Designing a minibinder for a SapC family protein

The binder covers a patch of strands, loops and helices on a SapC family protein from Alphaproteobacteria, where hydrophobic side chains lie among charged ones. The 63-residue binder lays its third strand along a target strand, with its first helix and other strands adding contacts.

Target sequence: MPLFYRKPELLSAAQHGNLRIRPGDHSFARDTNAVPLAIIEFGAAMRDYPIVFSAGDNYPVAVLGLDHANSFITGDEWEKAAYIPAYIRRYPFVFADCTQDSFILAIDRAADNVVAEGEQGEPLFQNGEPAELVKNVMAFCRDFHDAHAQTGAFVGALAKRGLLVENQADAKLPSGRAMKLSGFKVVDRQKFEALPDDIVLAWHRKGWLALIHFHLLSLDRFADLLAREDRLATDNASKRPDPETSDSMPVKETA

Starting binder: MFKNLSPEERLEEAKKAAERFGGTLAKYTSKEENGYLILYILVEIDGDKHFAQRRIKLKRRKR

All structures and outcomes here are computed, not measured, and reflect how a structure prediction model rates each interface. Each mutant is made from, and compared with, the best design so far, called the baseline.

1. What does R55L do on the binder's third strand? Arg55 forms salt bridges with the target's Asp101 and Asp146 and a hydrogen bond to the Gln100 backbone. The mutant comes out behind in the prediction. Leucine keeps the backbone bond to Asp101 and packs against Phe103 and Arg142, but loses the salt bridges and the Gln100 bond. These acidic neighbours probably favor a positive charge.

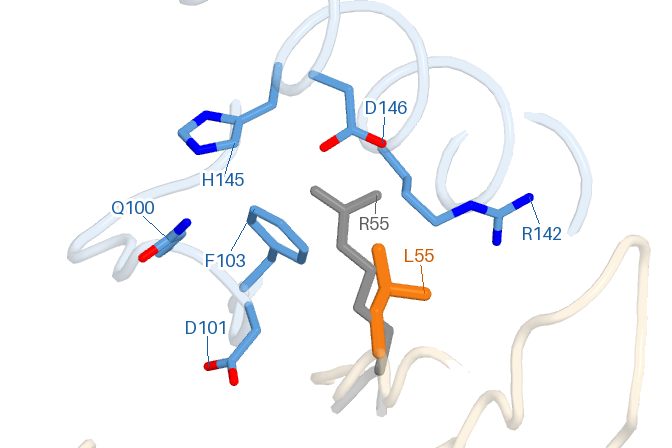
R55L near the target's Asp101, Arg142 and Asp146, with the old side chain gray, the new one orange and target residues blue. The close-ups each come from a single predicted structure, whose polar contacts are dashed; some don't hold up in repeat predictions, and the text doesn't count them.

2. How does R20W fare in the binder's first helix? Arg20 only grazes the target's Ser102. The prediction puts the mutant about level, and the baseline stays. Tryptophan rests against the target's Thr99, a contact that seems to add little.

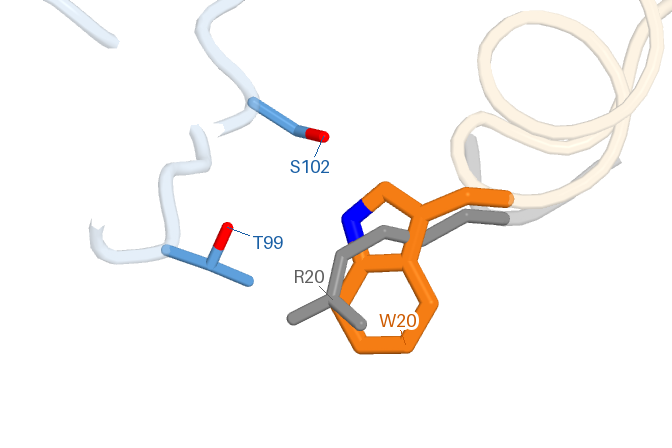
R20W with the target's Thr99 and Ser102.

3. What happens when K27H, F51N and R55E are combined? The binder's Lys27 pairs with the target's Glu129, Phe51 packs against Pro130 and Val134, and Arg55 pairs with Asp101 and Asp146. This mutant comes out far behind, and the model cannot place it reliably. Weakening a charge pair, removing a hydrophobic ring and putting an acid among acids could each contribute, but their effects cannot be separated.

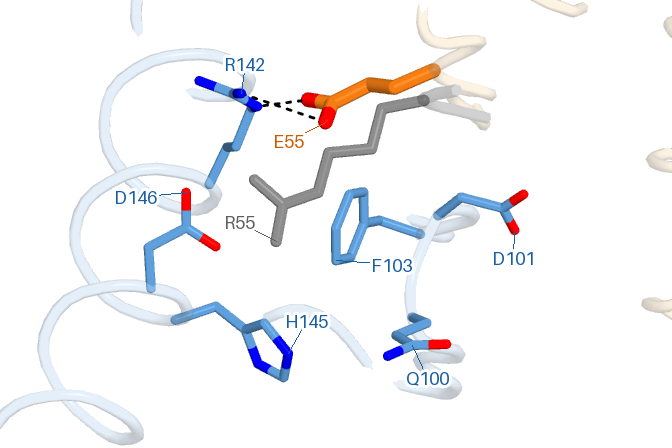
R55E with the target's Asp101, Arg142 and Asp146.

4. What follows from F21L? In the binder's first helix, Phe21 lies against the target's Asp97, Ser102, Phe103 and Ile104. In the prediction, the mutant falls behind. Leucine reaches only Ile104, and the binder's Arg55 loses its bond to Gln100. The broad ring likely covers this surface more fully than a smaller, branched side chain can.

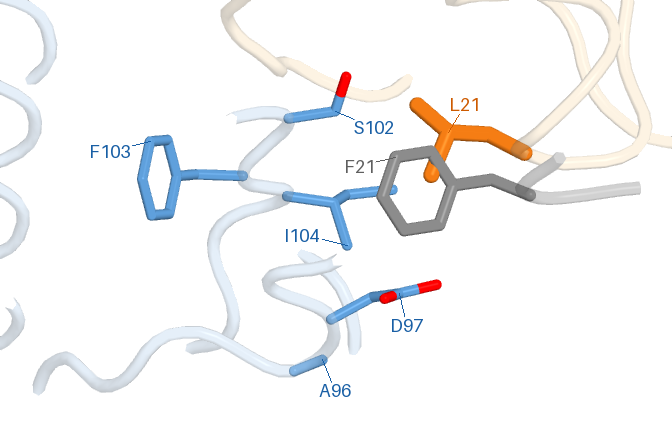
F21L with the target's Asp97, Ser102, Phe103 and Ile104.

5. What does F51M change? On the binder's third strand, Phe51 packs against the target's Pro130 and Val134 and makes a backbone hydrogen bond with Leu105. The mutant comes out ahead in the prediction and becomes the baseline. Methionine keeps those contacts and also reaches Leu11, Phe125 and Met138. Its flexible chain probably follows this hydrophobic pocket better than a rigid ring.

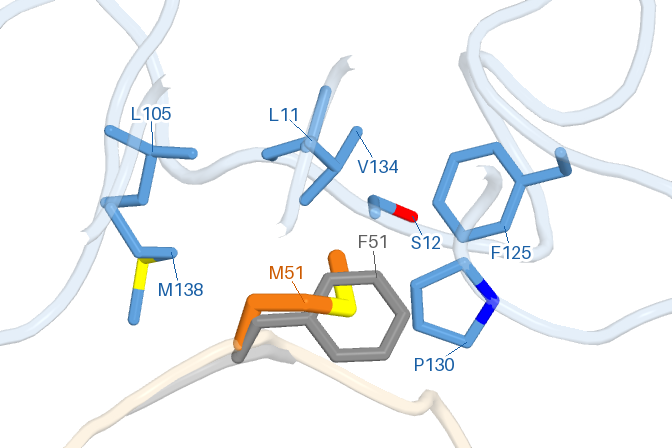
F51M among the target's Leu11, Phe125, Pro130, Val134 and Met138.

6. How does Q53Y compare? Further along that strand, Gln53 packs against the target's Phe103, Met138 and Arg142, and hydrogen-bonds to Arg142 and the Met138 backbone. The prediction places this mutant behind. Tyrosine reaches Phe95 but gives up both of those bonds, while the binder's Arg55 loses some of its contacts. The site appears to suit a slim amide that can both donate and accept hydrogen bonds.

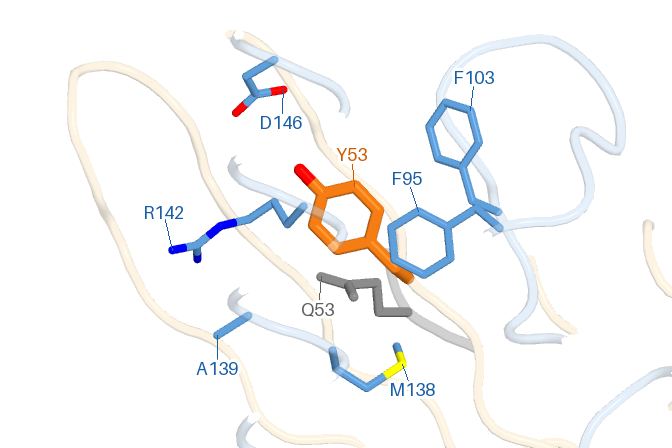
Q53Y with the target's Phe95, Phe103, Met138 and Arg142.

7. What is the effect of A52F? The binder's Ala52 sits against the target's Ile104, in the middle of the paired strands. The mutant comes out far behind in the prediction. Phenylalanine still touches Ile104, but the binder's Met51 loses its backbone bond to Leu105, and Phe21 loses contact with Asp97 and Phe103. The ring is probably too bulky and pushes its neighbours out of place.

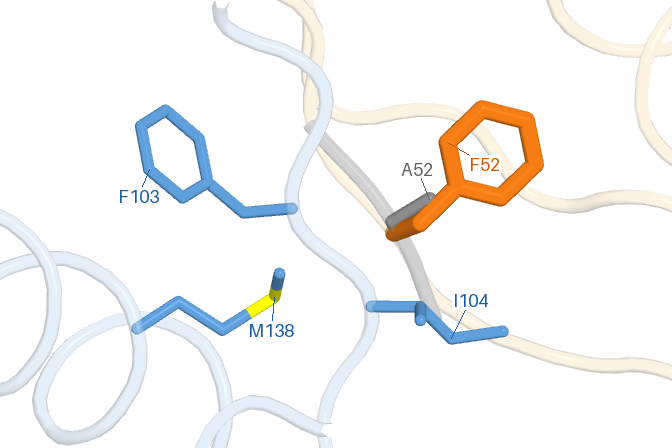
A52F with the target's Phe103, Ile104 and Met138.

8. What about I56V? Ile56, on the binder's third strand, has no lasting contact with the target. Mutant and baseline come out about even, so Ile56 stays. Valine makes no steady contact either, which likely explains why the trim goes unnoticed.

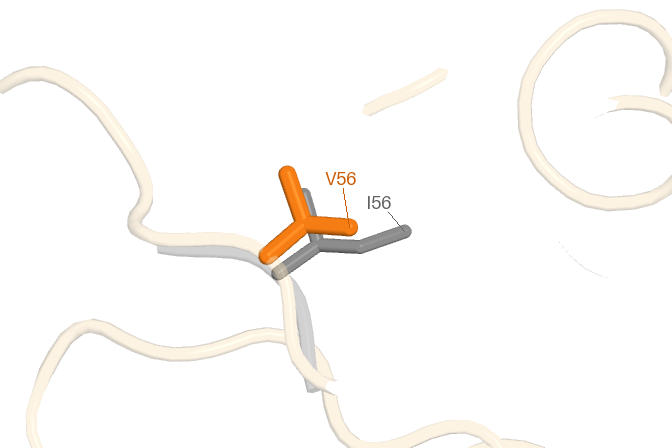
I56V, with no target residue close enough to be drawn.

9. What does the charge reversal R20E do? In the current baseline, the binder's Arg20 forms a salt bridge with the target's Asp97. The prediction shows essentially no change, and the mutation is not kept. Glutamate hydrogen-bonds to the target's Ser102 instead, as does the binder's Arg54. Either the salt bridge matters little or these bonds make up for it.

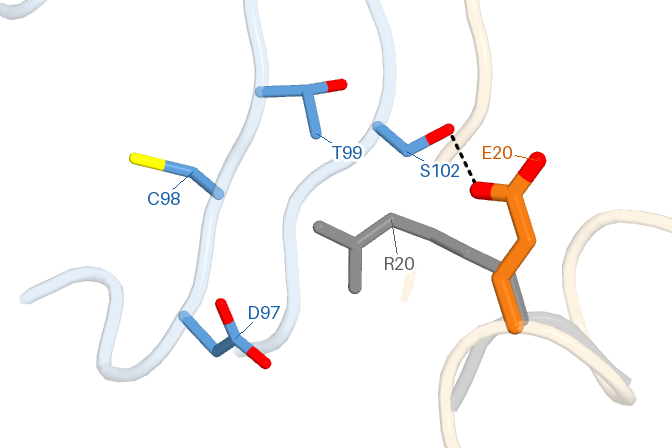
R20E with the target's Asp97 and Ser102.

10. How does the neutral R20Q fare? It replaces the same Arg20, paired with the target's Asp97. The mutant comes out level in the prediction, leaving the baseline unchanged. Glutamine and the binder's Arg54 both bond to the target's Ser102. With aromatic, acidic and neutral replacements faring alike, position 20 seems to be a tolerant edge of the interface.

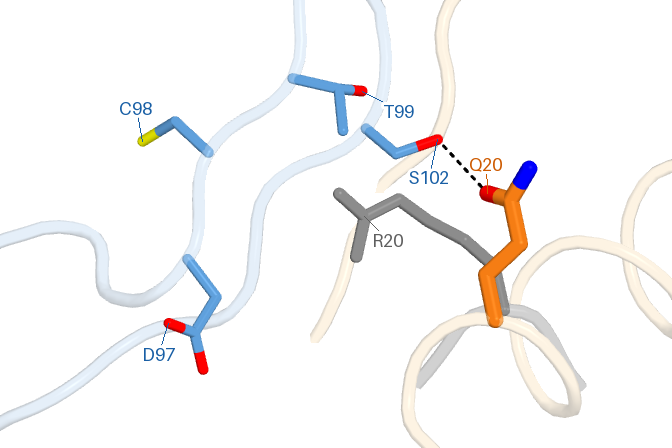
R20Q with the target's Asp97 and Ser102.

11. What do M51W, Q53I and R55Y do together? The binder's Met51 fills the target's hydrophobic pocket, Gln53 bonds to Met138 and Arg142, and Arg55 pairs with Asp101 and Asp146. The prediction leaves this mutant far behind. The backbone pairing survives, but tryptophan misses Leu11, isoleucine has no side-chain hydrogen bonds to offer, and tyrosine bonds to Asp146 without a charge. The added packing probably cannot replace the polar contacts, though no single mutation can be blamed.

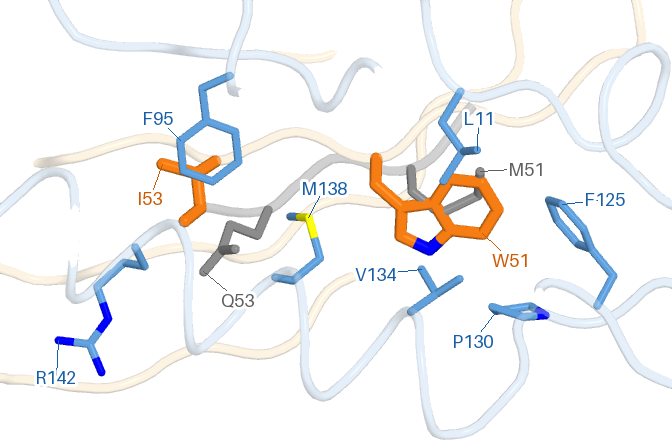
M51W and Q53I with the target's Leu11, Phe95, Phe125, Met138 and Arg142.

12. What comes of H50E? On the binder's third strand, His50 rests on the target's Leu10 and Ser12 and hydrogen-bonds to the Leu11 backbone. The mutant comes out far behind in the prediction, with no dependable bound arrangement. There are no new contacts to read, but replacing a ring with a negative charge beside Leu10 is plausibly costly.

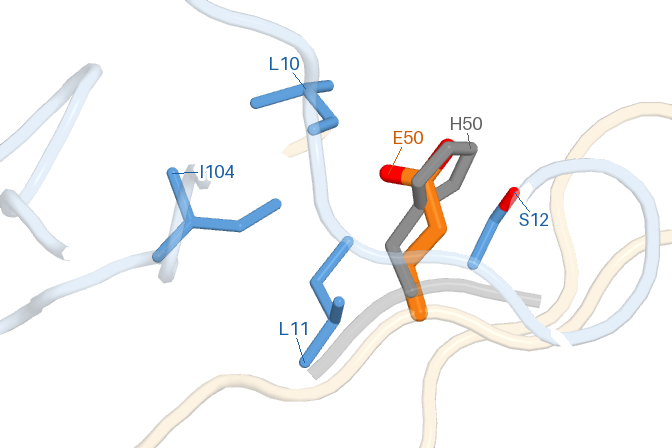
H50E with the target's Leu10, Leu11, Ser12 and Ile104.

13. How does D48Q turn out? Early in the binder's third strand, Asp48 hydrogen-bonds to the target's Ser12 and the Ala14 backbone. In the prediction it comes out behind. Glutamine keeps the Ser12 bond and touches Gln15, but the Ala14 bond goes, as does the backbone bond between the binder's Lys49 and the target's Ala13. A short carboxylate probably fits best here, since backbone NH groups are exposed at the start of a helix.

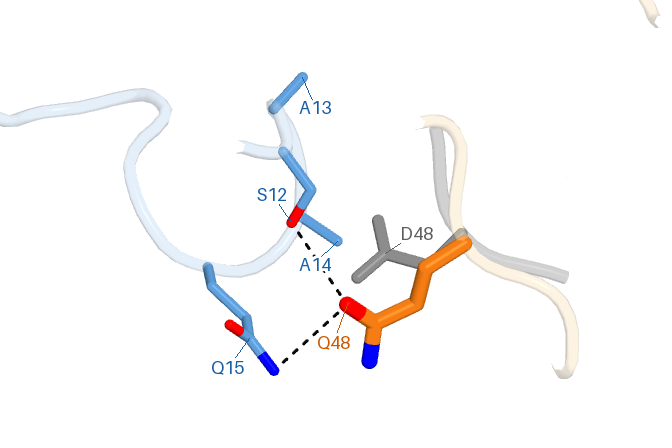
D48Q with the target's Ser12, Ala13, Ala14 and Gln15.

14. What happens with F2Y, E44L and H50Y? The binder's Phe2, in a loop, and Glu44, on the second strand, make no steady target contact, while His50 touches the target's Leu10, Leu11 and Ser12. The prediction puts this mutant ahead, and all three mutations enter the baseline. Tyr50 packs against Leu10 and Ser12 without the Leu11 bond, and Tyr2 and Leu44 still make no steady contact. The binder's Asp48 gains a bond to the Ala13 backbone, and Lys49 a salt bridge with Glu129. The larger ring may seat this end of the strand better, but no mutant isolates its effect.

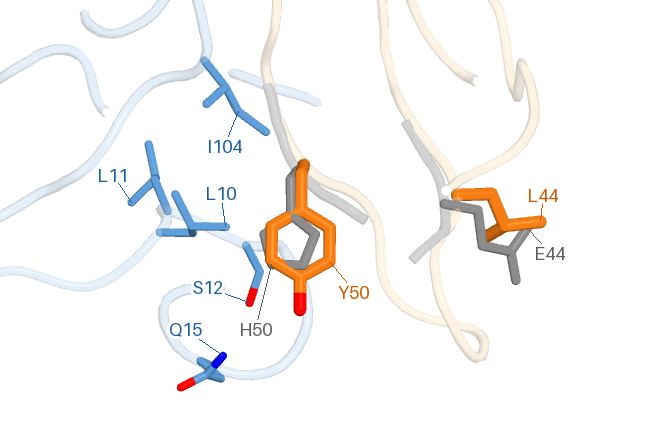
H50Y and E44L, with the target's Leu10, Leu11, Ser12 and Gln15.

15. What do L42A, M51Y and Q53Y bring? The binder's Leu42, on the second strand, touches the target's Pro130, Met51 occupies the adjoining pocket, and Gln53 bonds to Met138 and Arg142. This combination comes out far behind in the prediction. Alanine no longer reaches Pro130, neither tyrosine touches Met138, and Tyr53 trades the glutamine's side-chain bonds for one to Asp146. Q53Y fell behind on its own, so it likely contributes, but the shares are unknown.

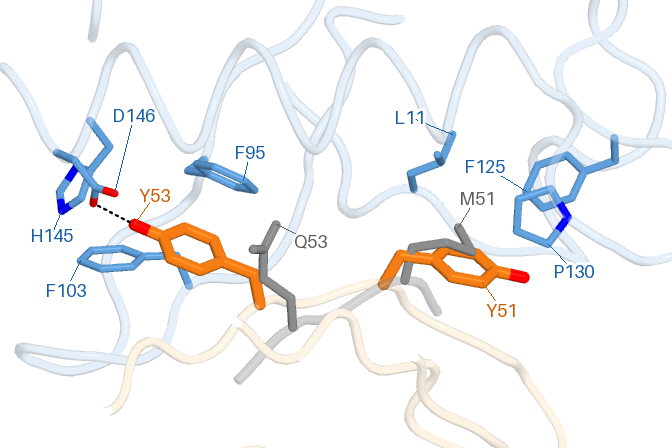
M51Y and Q53Y with the target's Leu11, Phe95, Phe125, Pro130 and Asp146.

16. How do R20K, Q53E and R54Y fare together? The binder's Arg20 now rests on the target's Ser102, Gln53 bonds to Met138 and Arg142, and Arg54 only brushes Asp101 and Ser102. The mutant lands behind in the prediction. Lys20 makes no steady contact, Tyr54 packs against Asp101 and Ser102, and Glu53 forms a salt bridge with Arg142 but loses Met138. The binder's Tyr40 also loses a bond to Arg142, and Lys49 its pairing with Glu129. Glutamate's inability to donate a hydrogen bond may matter, though the mutations are not separated.

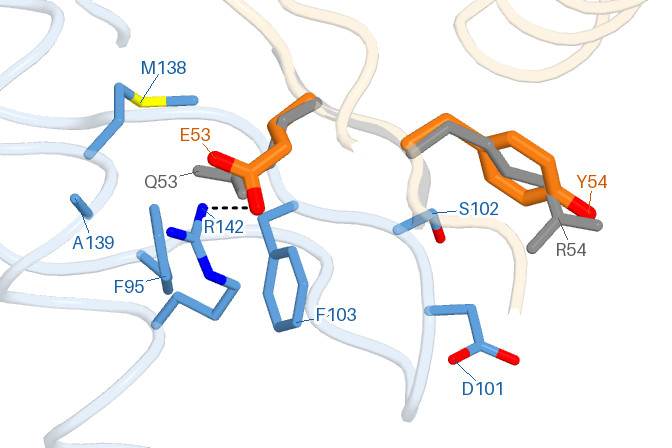
Q53E and R54Y with the target's Asp101, Ser102, Met138 and Arg142.

The best design is mutant 14, carrying F2Y, E44L, H50Y and F51M. It comes out far ahead of the start in the prediction, with a confidently modelled interface.

Final binder: MYKNLSPEERLEEAKKAAERFGGTLAKYTSKEENGYLILYILVLIDGDKYMAQRRIKLKRRKR

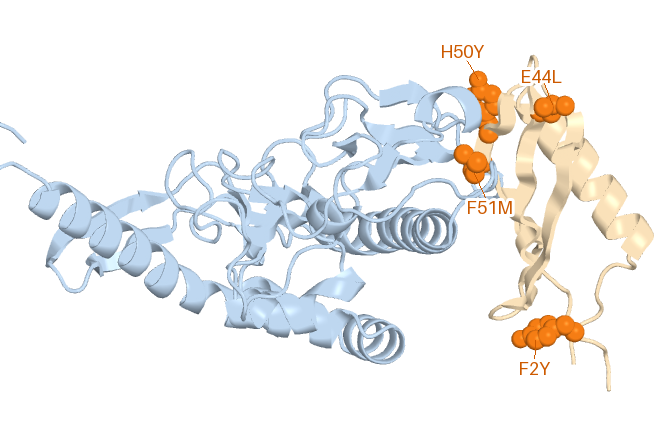
The whole final complex, with the target pale blue, the binder pale orange and the changed side chains as orange spheres.

The predictions favor a binder whose third strand pairs with the target's backbone and carries most of the interface. Along it they favor a short acid at 48 for the target's Ser12 and Ala14, a ring at 50 against Leu10, and flexible methionine at 51 in the pocket lined by Leu11, Phe125, Pro130 and Met138. Next come a small residue at 52 against Ile104, glutamine at 53 for Met138 and Arg142, and arginine at 55 between Asp101 and Asp146. From the binder's helix, Phe21 covers the surface around the target's Ile104, while position 20 tolerates varied chemistry and 56 accepts a small trim. The predictions disfavor bulk at 52 or 53, an acid at 50, leucine in place of the ring at 21, and giving up the charge at 48 or 55.